# A minibinder interface on a phage gp6-like head-tail connector protein

The target is a phage gp6-like head-tail connector protein, from a family that helps join the phage head to its tail. Its binding site is a largely nonpolar helical surface with an adjoining loop, and the binder is an 80-residue helical minibinder. All structures and binding effects here are model predictions, so experiments might show something different.

Target sequence: MTPEEQLHPLLKSFKERMRIFHSGEDNNLSQMLESSESAILCLVGSKDSTDPQVRELILERARYAYNDQVEFFYGNFQGDLMALSLENYKPEEKHD

Starting binder sequence: SDAAEEARETEPQKMSRFLAQILFNYVSRARRRRERTPVSRIKKIISVAKDMVKKTKANPKLQRRWQRVYDEARALLREQ

Backbone model:
């Protein structure tokens, strides 16, 4: 069995969610998941992508991005993003 | 003009803008609907916005967004 390339850990879950049954887009989907992970971690102030809430947000952002609708993701998930962001925020943190 | 400014935005600035909009929408909706909102949550939003106003001094447009969040959350707190 040929091992898969080093692809995003959520690729299998994402393909199941989207009902994608082929491997022709795997590299592109993996990059989309990497971009979504970076965006979510930055927005909610977390470095822990193993949090189930964070993983769900990554998968959903990637789904919206796949459909070229990523701008609607932030409005539709604003309650979840707010809750997680407030939970993780440390007042007077020094960031640039 | 606004589109040109958004095109020059860094990713952290873009995420900050999104968070500010999310918080403003939440507080503004709670005010319009006269919803009871946990005081601890309102105070947390005020604290975040106050900190972000300080951290965004070099970016006046982003700073104004966070100032609006702060002002709106302060108003919501008074209305509880």

In the binder's second helix, Met15 rests against target Ala39, Cys42 and Leu43, Phe18 meets target Tyr74, and Leu19 meets target Ser85. Binder Ile22, Leu23 and Tyr26 gather around target Met82. From the third helix, Lys44 and Ile45 cover target Leu86, while binder Val48, Asp51 and Met52 surround target Tyr89.

Each step makes one or more swaps in the parent, the best binder up to that point, and is judged against it.

## The helical face and the Tyr89 loop

Step 1 puts threonine in place of Ile22 and isoleucine in place of Tyr26, and the complex is predicted to be far less stable. In the parent, Ile22 lies against target Gln78, Leu81 and Met82, and Tyr26 also touches Met82. The variant has no reliable modelled placement. Smaller side chains probably cover this patch less well, though neither swap can be blamed separately.

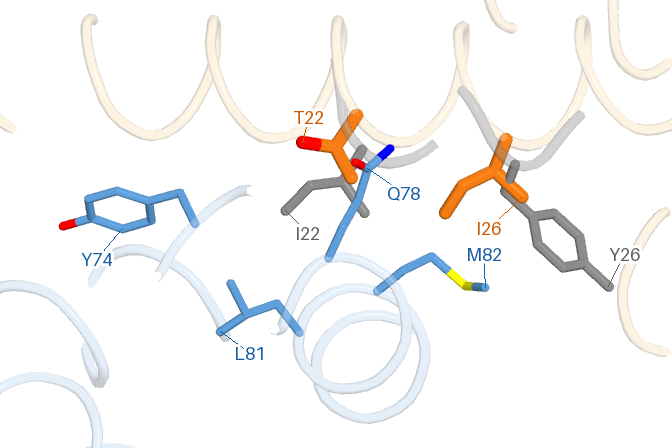
Threonine in place of Ile22 and isoleucine in place of Tyr26, with old side chains gray, new ones orange, and target Tyr74, Gln78, Leu81 and Met82 blue. These views use one predicted model apiece and draw its polar contacts as dashes; some don't hold up in repeat predictions, and the text doesn't count them.

In a word, the prediction for step 2, threonine in place of Asp51, is better. Threonine keeps the hydrogen bond to target Tyr89 but gives up aspartate's packing there and its bond to the target Glu92 backbone. Elsewhere, binder Leu19 reaches target Leu43, binder Arg41 meets target Leu86, and binder Lys44 bonds to the Leu86 backbone. The benefit may come from this wider settling of the interface. Thr51 is carried forward.

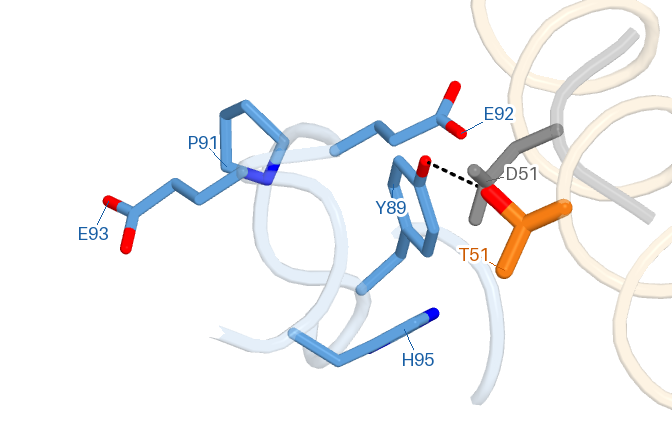
Threonine in place of Asp51, near target Tyr89, Pro91 and Glu92.

With glycine in place of Arg41 in step 3, predicted affinity is greatly diminished versus the parent. Arg41 leans on target Leu86, whereas the variant cannot be positioned with confidence. Glycine removes that side chain and may also loosen the binder's third helix.

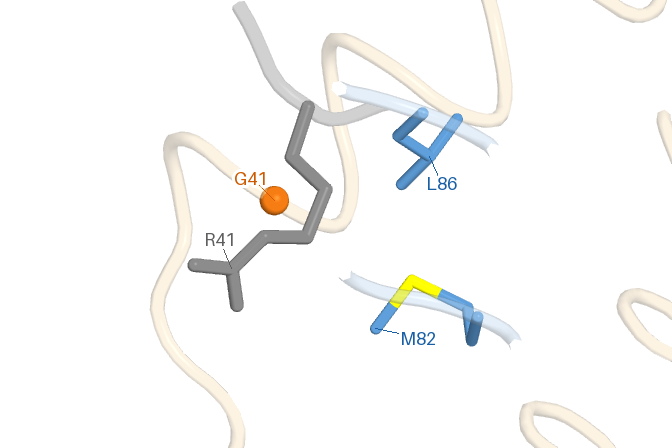
Glycine in place of Arg41, with target Met82 and Leu86.

## The patches around Leu43 and Met82

Predicted affinity after step 4, tyrosine in place of both Met15 and Lys55, is sharply reduced. The parent's Met15 nestles among target Ala39, Cys42, Leu43 and Tyr74, while Lys55 has no lasting contact. No dependable bound arrangement emerges. A rigid ring crowding the methionine's niche is a plausible cause, but the pair does not isolate it.

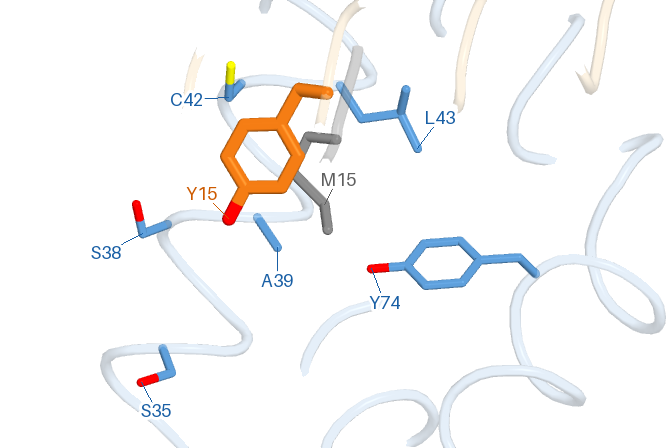
Tyrosine in place of Met15, among target Ala39, Cys42, Leu43 and Tyr74.

If the binder takes methionine in place of Leu19, as in step 5, the complex is expected to be much less stable. Methionine keeps leucine's contacts with target Leu43 and Ser85 and adds Leu81. However, binder Ile22 loses target Met82, and binder Arg41 loses target Leu86. The longer chain seems to win a local contact at the expense of the overall fit.

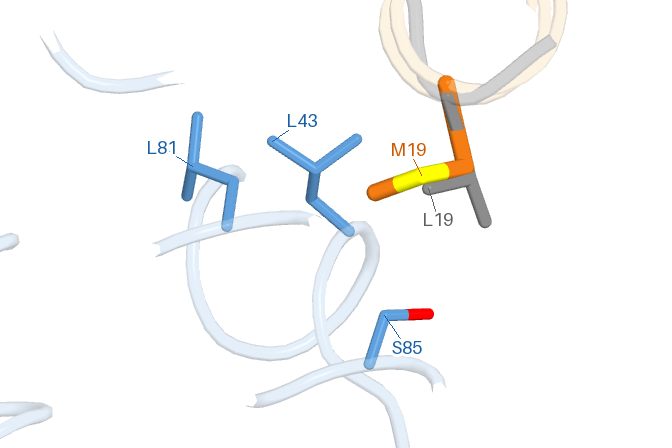
Methionine in place of Leu19, beside target Leu43, Leu81 and Ser85.

The computed verdict on step 6, arginine in place of Leu23, is far worse. Leucine sits against target Met82, and the arginine variant finds no convincing position. A long, charged side chain is probably a poor partner for this nonpolar surface.

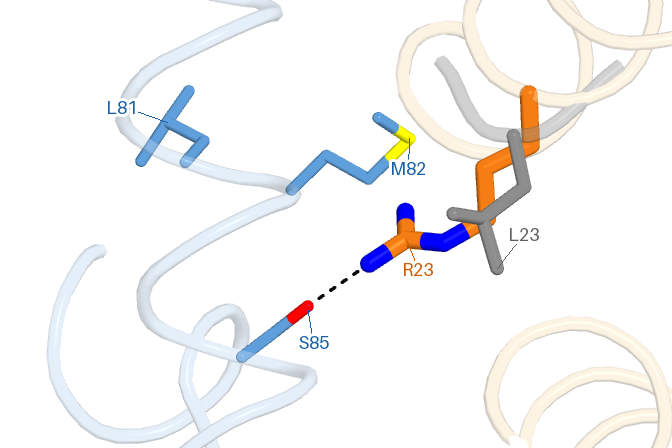
Arginine in place of Leu23, facing target Leu81, Met82 and Ser85.

Step 7, glutamine in place of Met15 and aspartate in place of Thr51, leaves modelled affinity far below the parent's. Glutamine still touches target Cys42 and Leu43 but lets go of Ala39 and Tyr74. Aspartate regains packing on target Tyr89, while binder Lys44 loses its bond to the target Leu86 backbone. Both swaps may contribute, since one brings a polar amide into a nonpolar niche and the other undoes step 2.

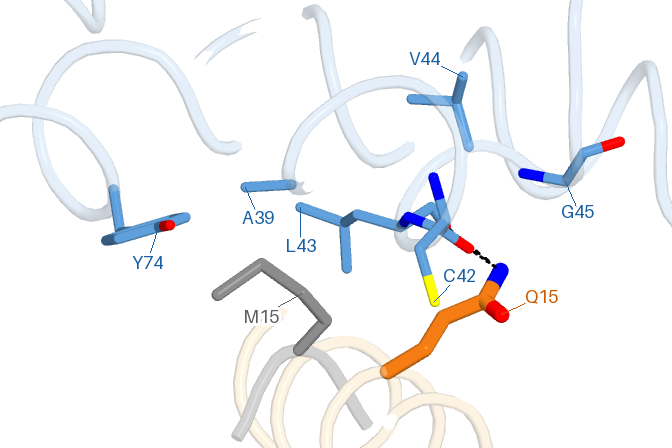
Glutamine in place of Met15, with target Ala39, Cys42, Leu43 and Tyr74.

After step 8, phenylalanine in place of Met15 and glutamine in place of Lys54, expected affinity is greatly reduced. Met15's fit between target Ala39, Cys42, Leu43 and Tyr74 gives way to an uncertain binding mode. Binder Lys54 has no steady partner on the target, so suspicion again falls on a ring at position 15, without proof.

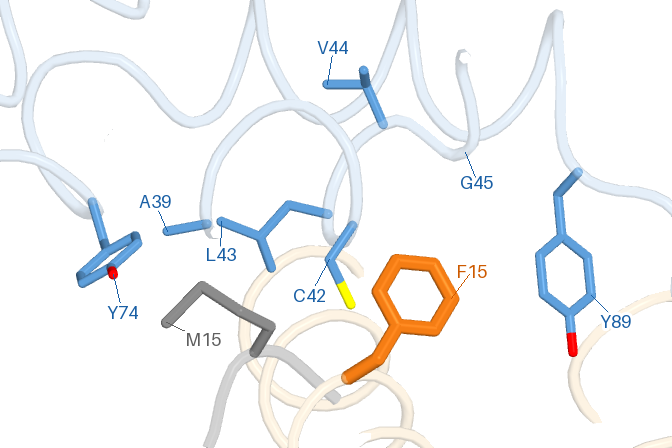
Phenylalanine in place of Met15, near target Ala39, Cys42, Leu43 and Tyr74.

Given only valine in place of Met15, in step 9, the complex is predicted to be far less stable. No trustworthy placement is found, and here the loss belongs to position 15 alone. Short, branched valine probably cannot span the niche from target Ala39 to Tyr74 as flexible methionine does.

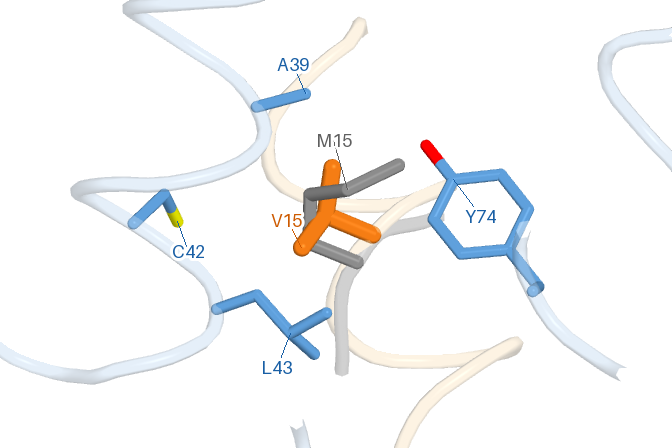
Valine in place of Met15, beside target Ala39, Cys42, Leu43 and Tyr74.

## The surface from Ser85 to Tyr89

Step 10, leucine in place of Val48, is best summed up as a predicted improvement. Both side chains lie against target Tyr89, so the contacts alone do not explain the gain. Leucine may cover the ring more fully, and it generally suits a helix better than valine. The parent now carries Leu48 and Thr51.

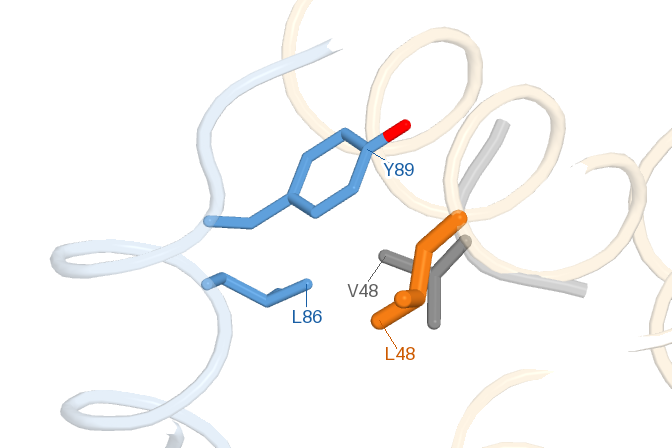
Leucine in place of Val48, with target Leu86 and Tyr89.

With aspartate in place of Glu11 and phenylalanine in place of Leu19 in step 11, computed affinity falls steeply from the parent's. Glu11 only grazes target Ala39, whereas Leu19 fits between target Leu43 and Ser85. The variant's position is unresolved. Together with step 5, this suggests little spare room at position 19, although the swap at position 11 may also matter.

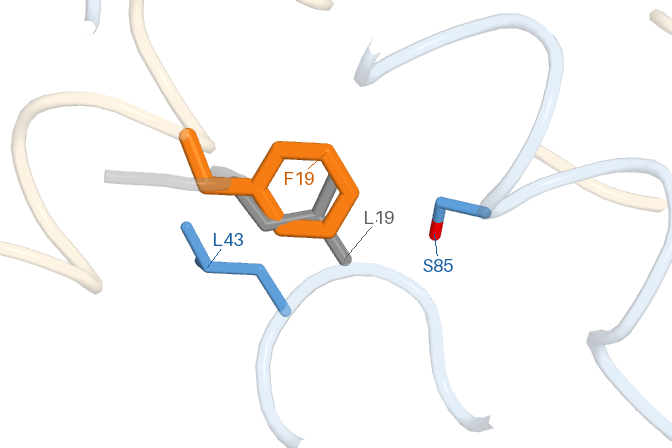
Phenylalanine in place of Leu19, near target Leu43 and Ser85.

Modelled affinity after step 12, arginine in place of Leu48, is much reduced. Arginine still rests on target Tyr89, but binder Ser47 loses its packing there, and binder Lys44 loses its bond to the target Leu86 backbone. Accommodating the charged group may unsettle these neighbours.

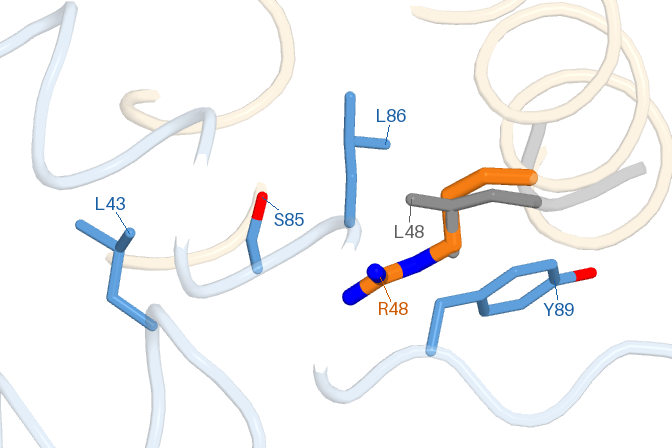
Arginine in place of Leu48, with target Leu43, Ser85, Leu86 and Tyr89.

Should the binder acquire glutamate in place of Leu48, as in step 13, the complex is expected to be far less stable. Leucine's packing on target Tyr89 is replaced by no clear bound arrangement. Since both charges fare badly, the position appears to need a nonpolar side chain.

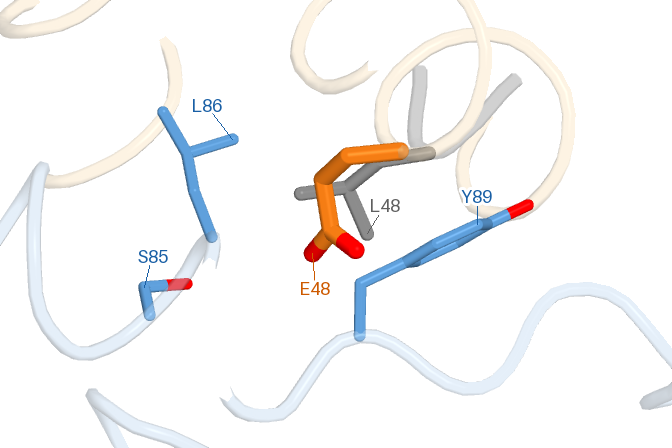
Glutamate in place of Leu48, beside target Ser85, Leu86 and Tyr89.

## Tyr74, Met82 and the periphery

For step 14, isoleucine in place of Phe18 and aspartate in place of Thr51, the one-word prediction is better. Isoleucine keeps phenylalanine's contact with target Tyr74 and also reaches target Leu43. Aspartate retains the hydrogen bond to target Tyr89 and adds packing against it. Step 2 favored threonine, which makes Ile18 the likelier source of the gain, but it is never tested alone. Both swaps join Leu48 in the parent.

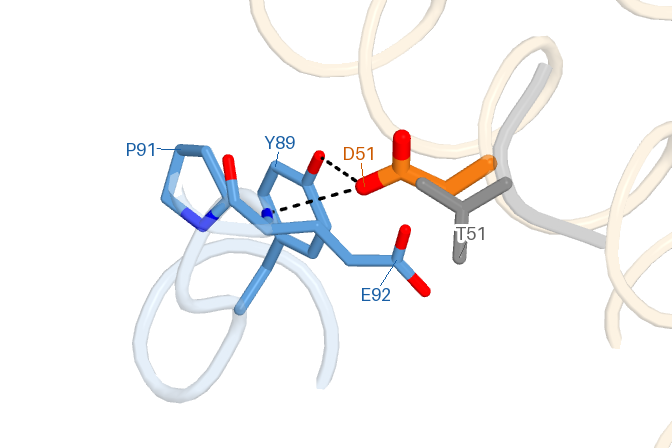
Aspartate in place of Thr51, near target Tyr89, Pro91 and Glu92.

Step 15 tries arginine in place of Leu23 on this parent, and predicted affinity is severely diminished. Where leucine meets target Met82, arginine again yields no credible complex. The preference for a nonpolar side chain thus seems to hold in both backgrounds.

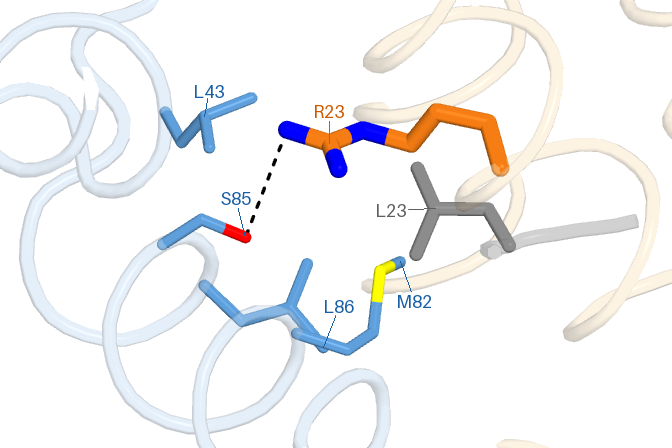
Arginine in place of Leu23, with target Leu43, Met82, Ser85 and Leu86.

Expected affinity after step 16, tyrosine in place of Lys14 and valine in place of Met15, is reduced. Valine keeps target Ala39, Cys42 and Leu43 but misses target Tyr74. The new tyrosine touches that ring, whereas lysine has no stable contact. This may explain why the loss is milder than in step 9, although the parent also differs.

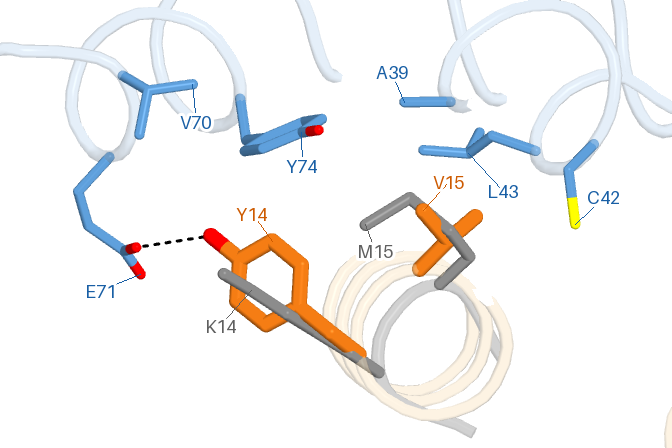
Valine in place of Met15 and tyrosine in place of Lys14, with target Ala39, Cys42, Leu43 and Tyr74.

With tyrosine in place of Asp51 in step 17, the complex is predicted to be about as stable as before. Tyrosine forfeits the hydrogen bond to target Tyr89 but stays against it and reaches target Lys94. Added packing may offset the lost bond. The parent keeps Asp51.

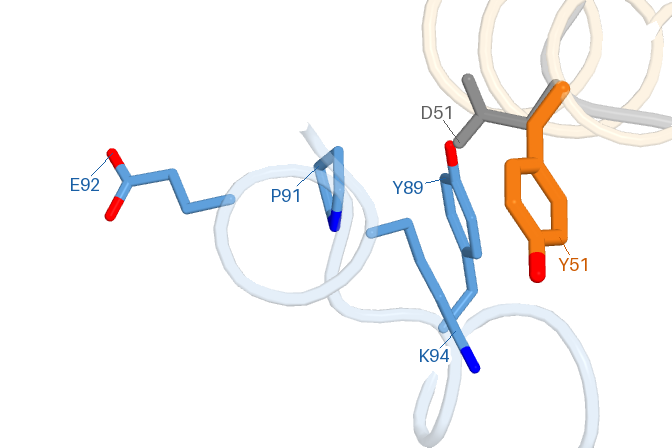
Tyrosine in place of Asp51, near target Tyr89, Pro91, Glu92 and Lys94.

In short, step 18, serine in place of Ile22 and asparagine in place of Asp51, is computed to be far worse. Isoleucine spans target Gln78, Leu81 and Met82, while serine merely brushes Gln78. Asparagine loses the hydrogen bond to target Tyr89 and hardly reaches it. A new contact between binder Leu23 and target Leu86 does not compensate. Given the tolerance of position 51 in other steps, the small polar serine is the more probable cause.

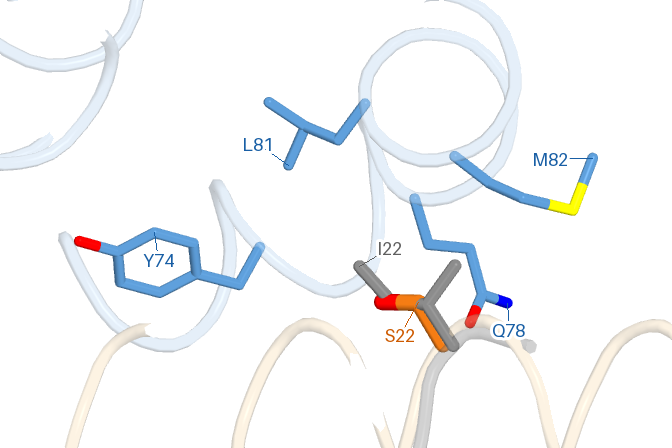
Serine in place of Ile22, facing target Tyr74, Gln78, Leu81 and Met82.

With alanine in place of Lys61 in step 19, predicted affinity is roughly retained from the parent. Neither side chain engages the target steadily from this spot on the binder's fourth helix, which fits the neutral result. The swap is not carried forward.

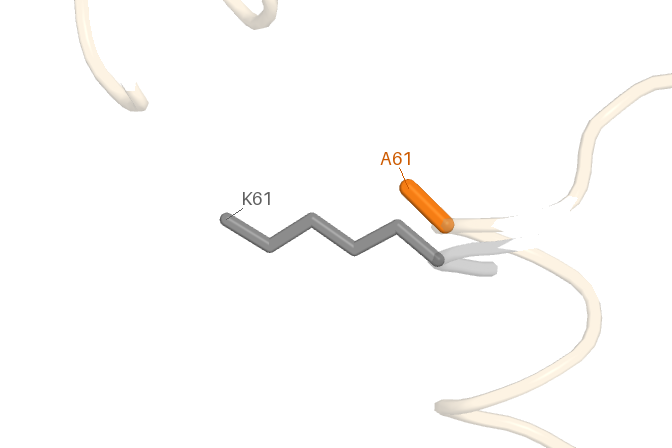
Alanine in place of Lys61, with no target residue close enough to be drawn.

## The whole interface

The best design overall comes from step 14, and its predicted binding is far better than that of the start. It has isoleucine in place of Phe18 and leucine in place of Val48, with position 51 back at aspartate. Its interface is modelled with confidence.

Final binder sequence: SDAAEEARETEPQKMSRILAQILFNYVSRARRRRERTPVSRIKKIISLAKDMVKKTKANPKLQRRWQRVYDEARALLREQ

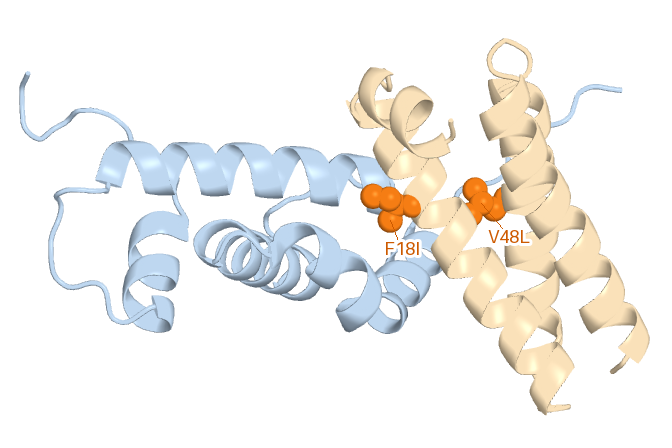
The final complex, with the target pale blue, the binder pale orange, and the side chains that differ from the start as orange spheres.

On the binder's second helix, the predictions favor closely fitted nonpolar side chains. Flexible methionine at position 15 suits the niche formed by target Ala39, Cys42, Leu43 and Tyr74. Isoleucine at 18 bridges target Leu43 and Tyr74, though its support comes from a paired swap. Leucine at 19 fits between target Leu43 and Ser85, and binder Ile22, Leu23 and Tyr26 cover target Met82.

On the third helix, the predictions favor keeping Arg41, which joins Lys44 and Ile45 around target Leu86, and placing leucine at 48 against target Tyr89. Binder Ser47 and Asp51 hydrogen-bond to that tyrosine, although position 51 also accepts threonine or tyrosine.

The predictions argue against arginine at binder position 23, either charge at 48, glycine at 41, a longer side chain at 19 and a shorter one at 15. Paired swaps also caution against rings at 15 or 19, a polar amide at 15 and small polar residues at 22. An added contact appears worthwhile only when the surrounding fit survives it.